Engineer: The target is a CpXC domain-containing protein from the Asgard group: MMQDGVQRRSGVRQMPGTSTTEVRCQKCGHVFEAEVIDHIDMSQDRDLLKRIKSGKINRVQCPKCKKVHYLDRGVVINFEPENLIVLYDHSASRPEVREELMRDYRSVVMFNEVLEEVAQETEFKIVSDSAELKKIVEQWAKAHS

The starting design is a 63-residue minibinder: DNDELDEIEERLKEIRKELKELEEQFREAGDNSLAIKLLSVLKDIIERRFEEEIEELREKRRQ

Predicted structure:
């Protein structure tokens, strides 16, 4: 019972989706690379619950002076199995940014029929407030703990 | 007897290819960080749904 013929990206473990970005330390000016979380799947990334509840998902530390920074980056959170996708992005507190982000979502899901089908069955919310995100996470945790 | 499974598996291959090409297009355009994040999440959802359907069909054939 070896492999079942699937191309092995070594999808053995799903991890939060991450990327690397450059950060300039606000205290000492040092430029460093940091790993940041771009998207989360609640069915696989439950260890992130506390970070999501606090709204401080992307914490990075300057390797030179040890200053901690909380990066203001949009994070996409899939609340499996609730068929709910949340974009958490502080910039969406501005209505024009929120409208632009919603248009971006619509343009992606309209690209082909399969994406449209998923979008019809899935709720998409843009959340800019950590208190609202906390409510969503707490409701999810009550239903799926 | 294998037609349903073959069709779904072939459709999944086509969808994987389309989504990979779309992701590459967004990355090369350079102004699409949200689109990349959304595609990654939507791709995982789609693959999970297809994998569940494939497993369901395989289970039926065992019965």
């Amino acid at each position: 019972m070896m492999q079942d013929g699937v191309q092995r990206r070594s999808g053995v473990r799903q991890m939060p989706g991450t990327s690397t970005t450059e950060v300039r330390c606000q205290k000492c000016g040092h430029v460093f690379e940091a790993e940041v979380i771009d998207h989360i799947d609640m069915s696989q990334d439950r260890d992130l619950l506390k970070r999501i509840k606090s709204g401080k998902i992307n914490r990075v530390q300057c390797p030179k002076c040890k200053k901690v920074h909380y990066l203001d980056r949009g994070v996409v959170i899939n609340f499996e199995p609730e068929n709910l996708i949340v974009l958490y992005d502080h910039s969406a507190s501005r209505p024009e940014v929120r409208e632009e982000l919603m248009r971006d979502y619509r343009s992606v899901v309209m690209f082909n029929e399969v994406l449209e089908e998923v979008a019809q069955e899935t709720e998409f919310k843009i959340v800019s407030d950590s208190a609202e995100l906390k409510k969503i996470v707490e409701q999810w945790a009550k239903a799926h703990s | 007897d294998n037609d349903e499974l073959d069709e779904i598996e072939e459709r999944l291959k086509e969808i994987r290819k389309e989504l990979k090409e779309l992701e590459e297009q967004f990355r090369e355009a350079g102004d699409n960080s949200l689109a990349i994040k959304l595609l990654s999440v939507l791709k995982d959802i789609i693959e999970r749904r297809f994998e569940e359907e494939i497993e369901e069909l395989r289970e039926k054939r065992r019965q």

Where do they meet?

Analyst: The binder's first helix lies along target Val108, Phe111, Val114 and Leu115. Its second covers a largely hydrophobic surface including target Val76, Ile85, Tyr105 and Val118, bordered by acidic Asp38, Asp41, Glu80 and Glu121. Every structure and outcome here is predicted, with no binding measurements behind it. Each variant is compared with the reference, the best design so far.

Engineer: Binder Leu39 packs on target Leu115, and Arg49 forms a salt bridge with target Glu121. What do L39R and R49I do to the complex?

Analyst: They greatly weaken predicted binding. Arg39 finds no steady partner, and Ile49 only grazes target Val118. Lost packing or lost charge pairing could be responsible.

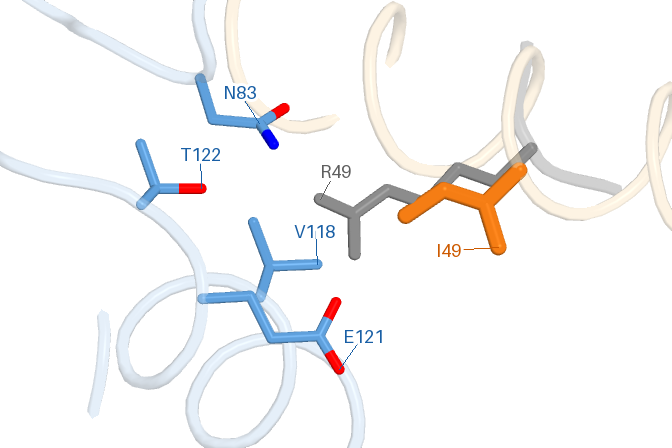
R49I near target Val118 and Glu121, with the old side chain gray, the new one orange and target residues blue. Each close-up shows one of several predicted models, with close polar atoms joined by dashes; the discussion ignores those that don't recur across predictions.

Engineer: Binder Leu22 rests on target Phe111. Is L22V an improvement?

Analyst: No, it's predicted to be on par. Valine still meets the ring, and binder Gln25 joins it, perhaps compensating for the shorter side chain.

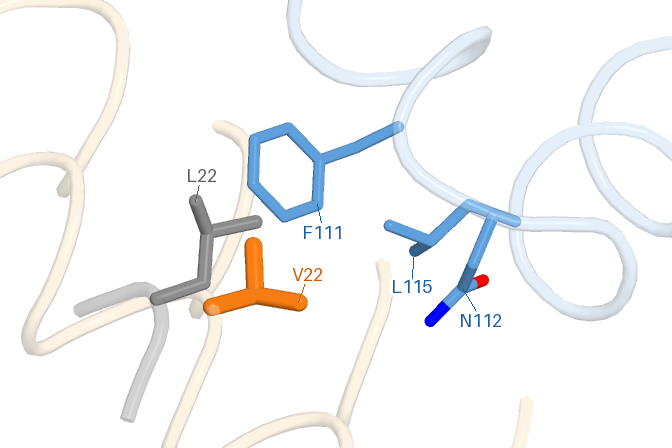
L22V with target Phe111, Asn112 and Leu115.

Engineer: Binder Ile45 sits against target Asn78, Ile85 and Val118. What's the outcome of I45D?

Analyst: A large reduction in predicted binding. Aspartate loses that packing and lies near target Glu80, so repulsion probably compounds the loss of hydrophobic contact.

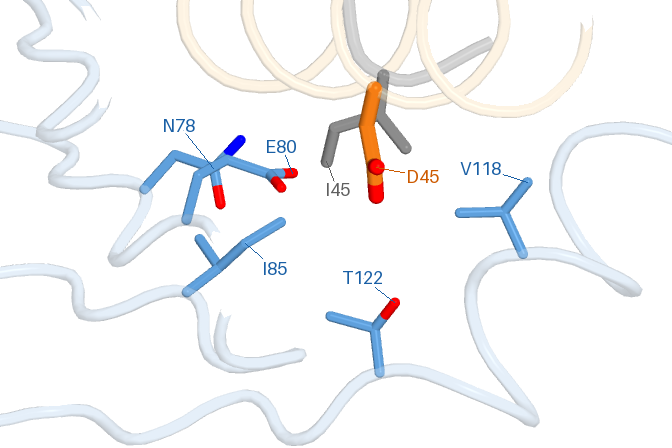
I45D with target Asn78, Glu80, Ile85 and Val118.

Engineer: Binder Ile46 contacts target Val114 and Val118. My colleague thinks I46A binds more poorly. Is that true?

Analyst: No, it's predicted to bind more strongly and becomes the reference. Alanine only brushes those valines, but binder Leu42 shifts from target Leu115 to Tyr105, Leu19 reaches target Asn112, and Arg49 hydrogen-bonds to target Thr122. Less bulk may let the helices settle more favorably.

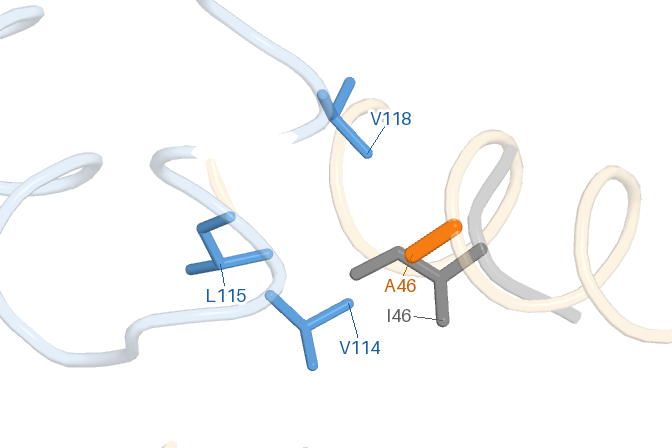
I46A with target Val114, Leu115 and Val118.

Engineer: Back at binder Leu22, on target Phe111, is L22R favorable or unfavorable?

Analyst: Strongly unfavorable in the prediction. Arginine still touches the ring, but binder Phe26 loses target Val108 and Phe111. A long, charged side chain may disturb this hydrophobic cluster.

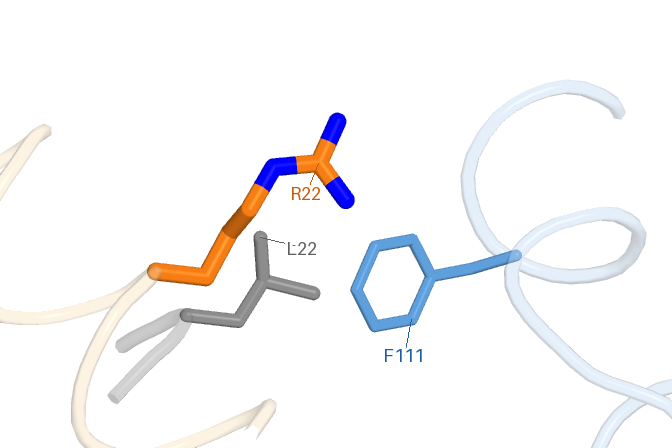
L22R beside target Phe111, with the old binder laid onto the new pose.

Engineer: Binder Glu47 has no steady target contact, while Arg48 forms salt bridges with target Asp41 and Glu80. How do E47K and R48Y affect the complex?

Analyst: They sharply weaken modelled binding. Lys47 also has no partner. Tyr48 touches both acids and hydrogen-bonds to Asp41, but cannot offset their charge. That is a plausible cause, though neither replacement is isolated.

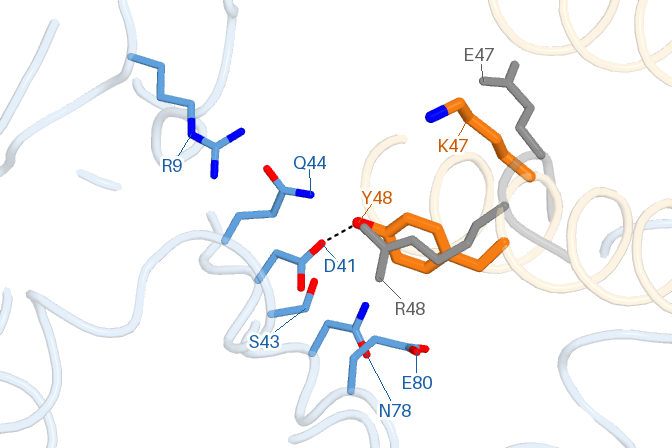
R48Y and E47K with target Asp41, Asn78 and Glu80.

Engineer: Binder Leu38 nestles among target Val76, Tyr105, Val108 and Phe124. Does L38T improve on the reference?

Analyst: No, it's a predicted step backward. Threonine keeps only Tyr105, and is probably too short and polar for this pocket.

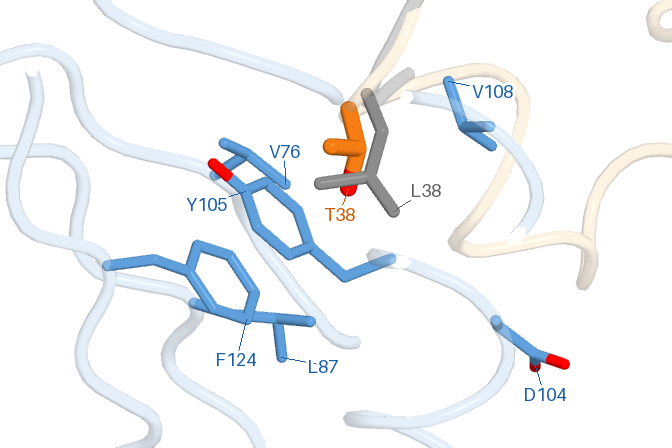
L38T with target Val76, Tyr105, Val108 and Phe124.

Engineer: Binder Glu18 hydrogen-bonds to target Asn112. What comes of E18N?

Analyst: A reduction in computed binding. Asn18 has no steady contact, and binder Leu42 leaves target Tyr105. Asparagine can form hydrogen bonds, but likely lacks the reach here.

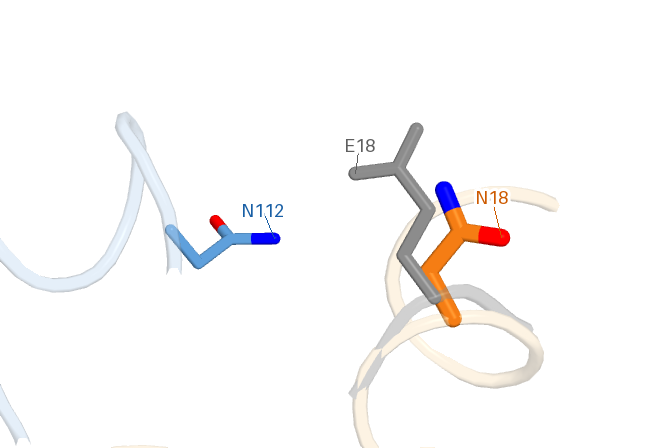
E18N with target Asn112.

Engineer: Binder Leu39 now only skims target Val108 and Leu115. Is my colleague right that L39V binds more poorly?

Analyst: Yes, according to the prediction. Valine just grazes Val108, while binder Phe26 loses that residue and Leu42 loses target Tyr105. Leucine may support its neighbors' packing, and it also suits a helix better than valine.

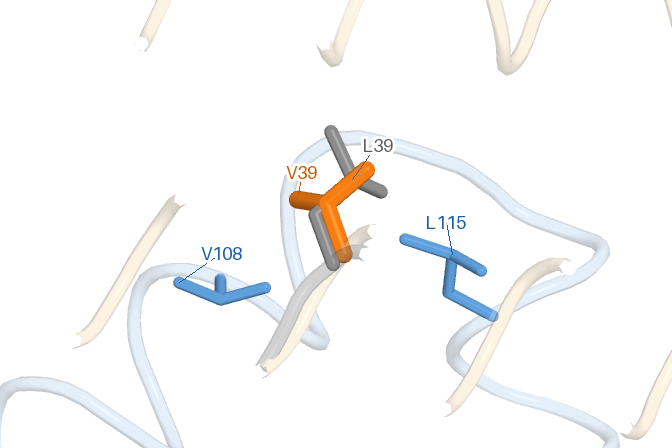
L39V with target Val108 and Leu115.

Engineer: Binder Asp6 makes no steady target contact, and Ile15 lies on target Val114. Are D6R and I15T favorable together?

Analyst: Favorable, as predicted, and this variant becomes the reference, retaining I46A. Arg6 has no steady partner, and Thr15 keeps Val114. Binder Arg11 gains a salt bridge with target Glu117, and Phe50 reaches Val114. Those contacts may explain the gain, but neither replacement can be credited alone.

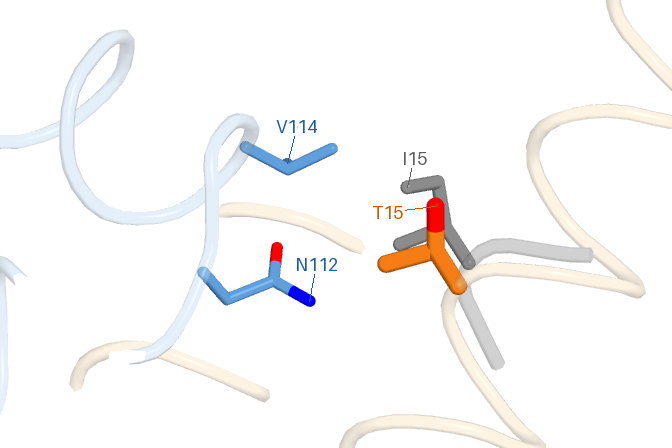
I15T with target Asn112 and Val114.

Engineer: Binder Leu34 touches target Leu87, Leu101 and Asp104. What does L34I do to binding?

Analyst: Nothing notable is predicted. Isoleucine keeps both leucines and trades Asp104 for target Gly74, so either hydrophobic shape seems to fit.

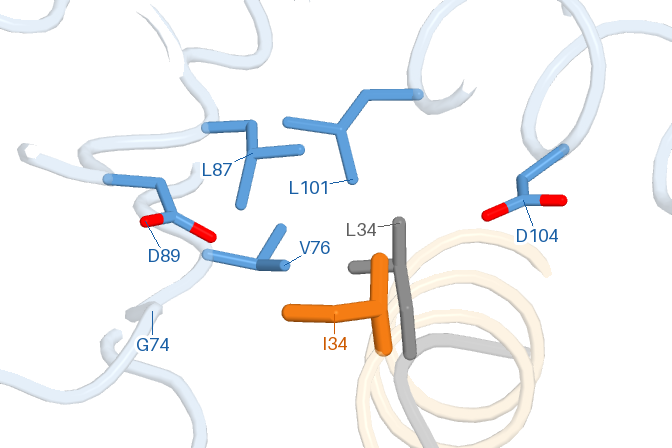
L34I with target Gly74, Leu87, Leu101 and Asp104.

Engineer: Binder Arg11 pairs with target Glu117, while Glu55 has no steady contact. Is the variant with R11I and E55Q better?

Analyst: No, it's a large predicted step backward. Neither new residue holds on to the target. The lost salt bridge is the likelier cause, although the replacements come together.

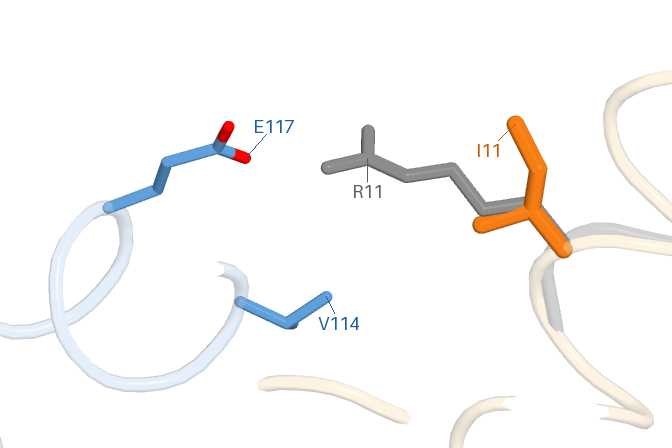
R11I with target Val114 and Glu117.

Engineer: Binder Leu22 still packs on target Phe111. What's the outcome of L22R in the current reference?

Analyst: A reduction in predicted binding, less severe than before. Arginine touches Phe111, as binder Leu19 now does, but Phe26 again loses the ring. The repeat suggests that arginine disrupts neighboring packing.

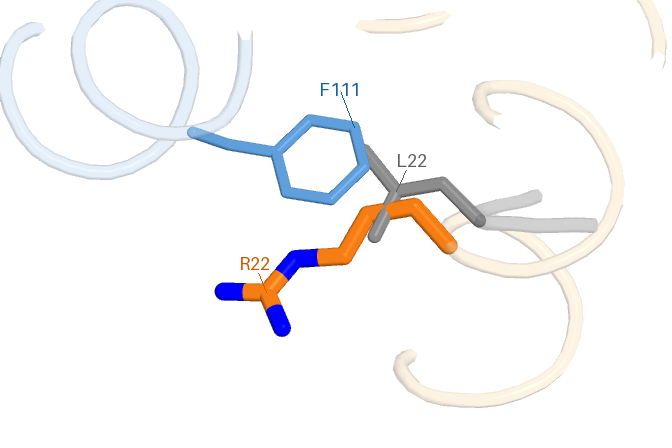
L22R with target Phe111.

Engineer: Binder Ala35 lightly touches target Val108, and Arg58 has no steady contact. My colleague expects poorer binding with A35R and R58M. Do you agree?

Analyst: No, predicted binding is comparable. Arg35 lies against target Asp104 and Val108, while Met58 has no partner. There seems to be room at 35, but the added contact brings no evident gain.

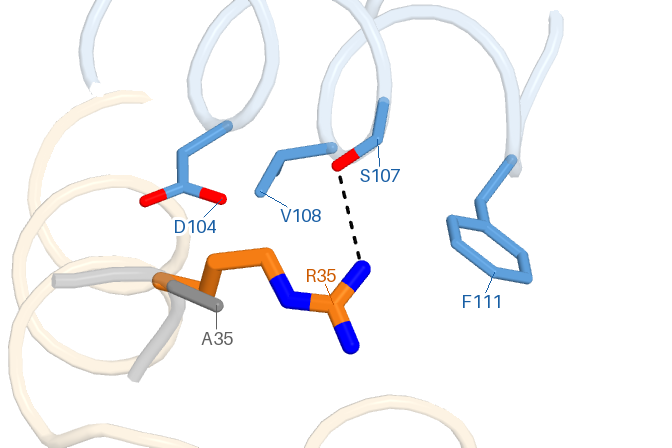
A35R with target Asp104 and Val108.

Engineer: Binder Ser40 rests on target His39, and Arg49 engages target Glu121 and Thr122. Are S40H and R49E favorable or unfavorable?

Analyst: Neither; the pair looks neutral in the prediction. His40 keeps His39, while Glu49 loses both interactions and puts like charge near Glu121. The contacts don't explain why this is tolerated.

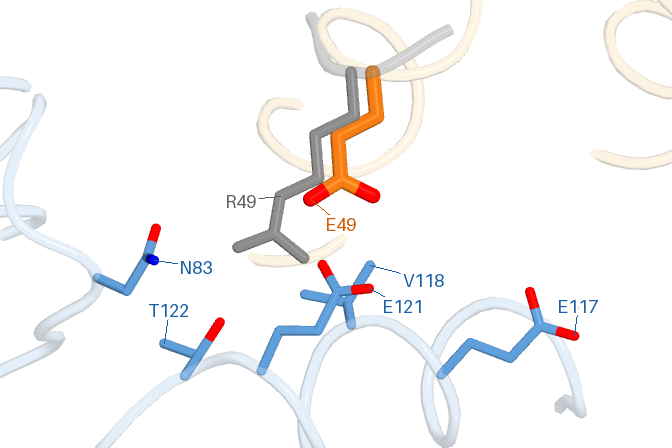
R49E with target Val118, Glu121 and Thr122.

Engineer: Binder Glu55 has no steady target partner. How does E55Y change the strength of the complex?

Analyst: No notable change is predicted. Tyrosine finds no partner either. This tolerance supports the inference that R11I drove the loss seen with E55Q.

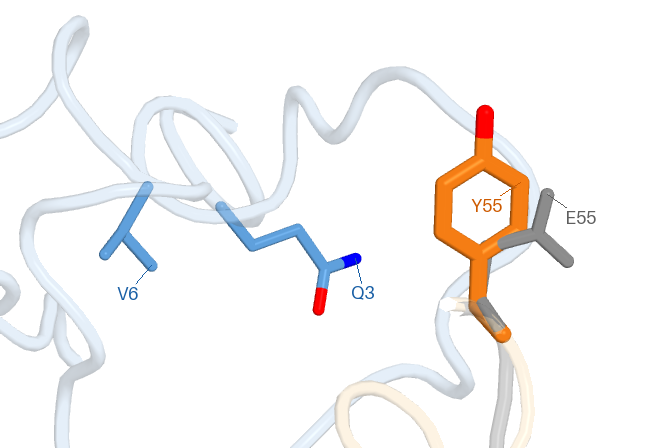
E55Y with target Gln3 and Val6.

Engineer: Binder Arg49 still engages target Glu121 and Thr122, and Arg58 has no steady contact. Do R49W and R58K improve on the reference?

Analyst: No, they're on par in the prediction. Trp49 packs against target Glu117, Val118 and Glu121, while Lys58 stays unengaged. Two variants now lose Arg49 at no net cost, which points toward L39R in the first variant's loss without isolating it.

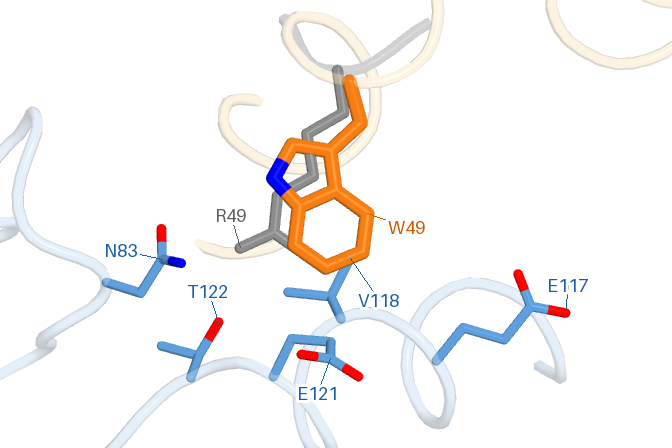
R49W with target Glu117, Val118 and Glu121.

Engineer: Which design is best overall?

Analyst: The one carrying D6R, I15T and I46A: DNDELREIEERLKETRKELKELEEQFREAGDNSLAIKLLSVLKDIAERRFEEEIEELREKRRQ

It's predicted to bind far better than the starting design, with a confidently modelled interface.

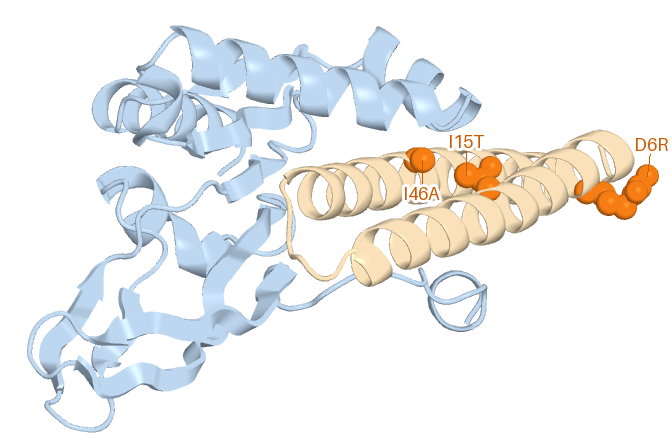
The final complex, with the target pale blue, the binder pale orange and side chains that differ from the start as orange spheres.

Engineer: What does this target want from a binder?

Analyst: The predictions favor a hydrophobic center on the second helix: Leu38 in the pocket by target Tyr105 and Phe124, Ile45 against target Ile85 and Val118, and leucine at 39. Binder Val41 and Leu42 also pack here, though neither is varied. Position 46 does better with alanine than isoleucine. Leucine or valine suits 22, beside target Phe111, and leucine or isoleucine suits 34.

Around that center, the predictions favor long polar side chains: binder Glu18 reaching target Asn112 and, judging from paired replacements, Arg11 facing target Glu117 and Arg48 facing target Asp41 and Glu80. Arg6 and Thr15 are favored as a pair, while binder positions 35, 40, 49, 55 and 58 appear more tolerant. The predictions argue against aspartate at 45, arginine at 22, shortening 18, 38 or 39, and probably removing the positive charge at 11 or 48.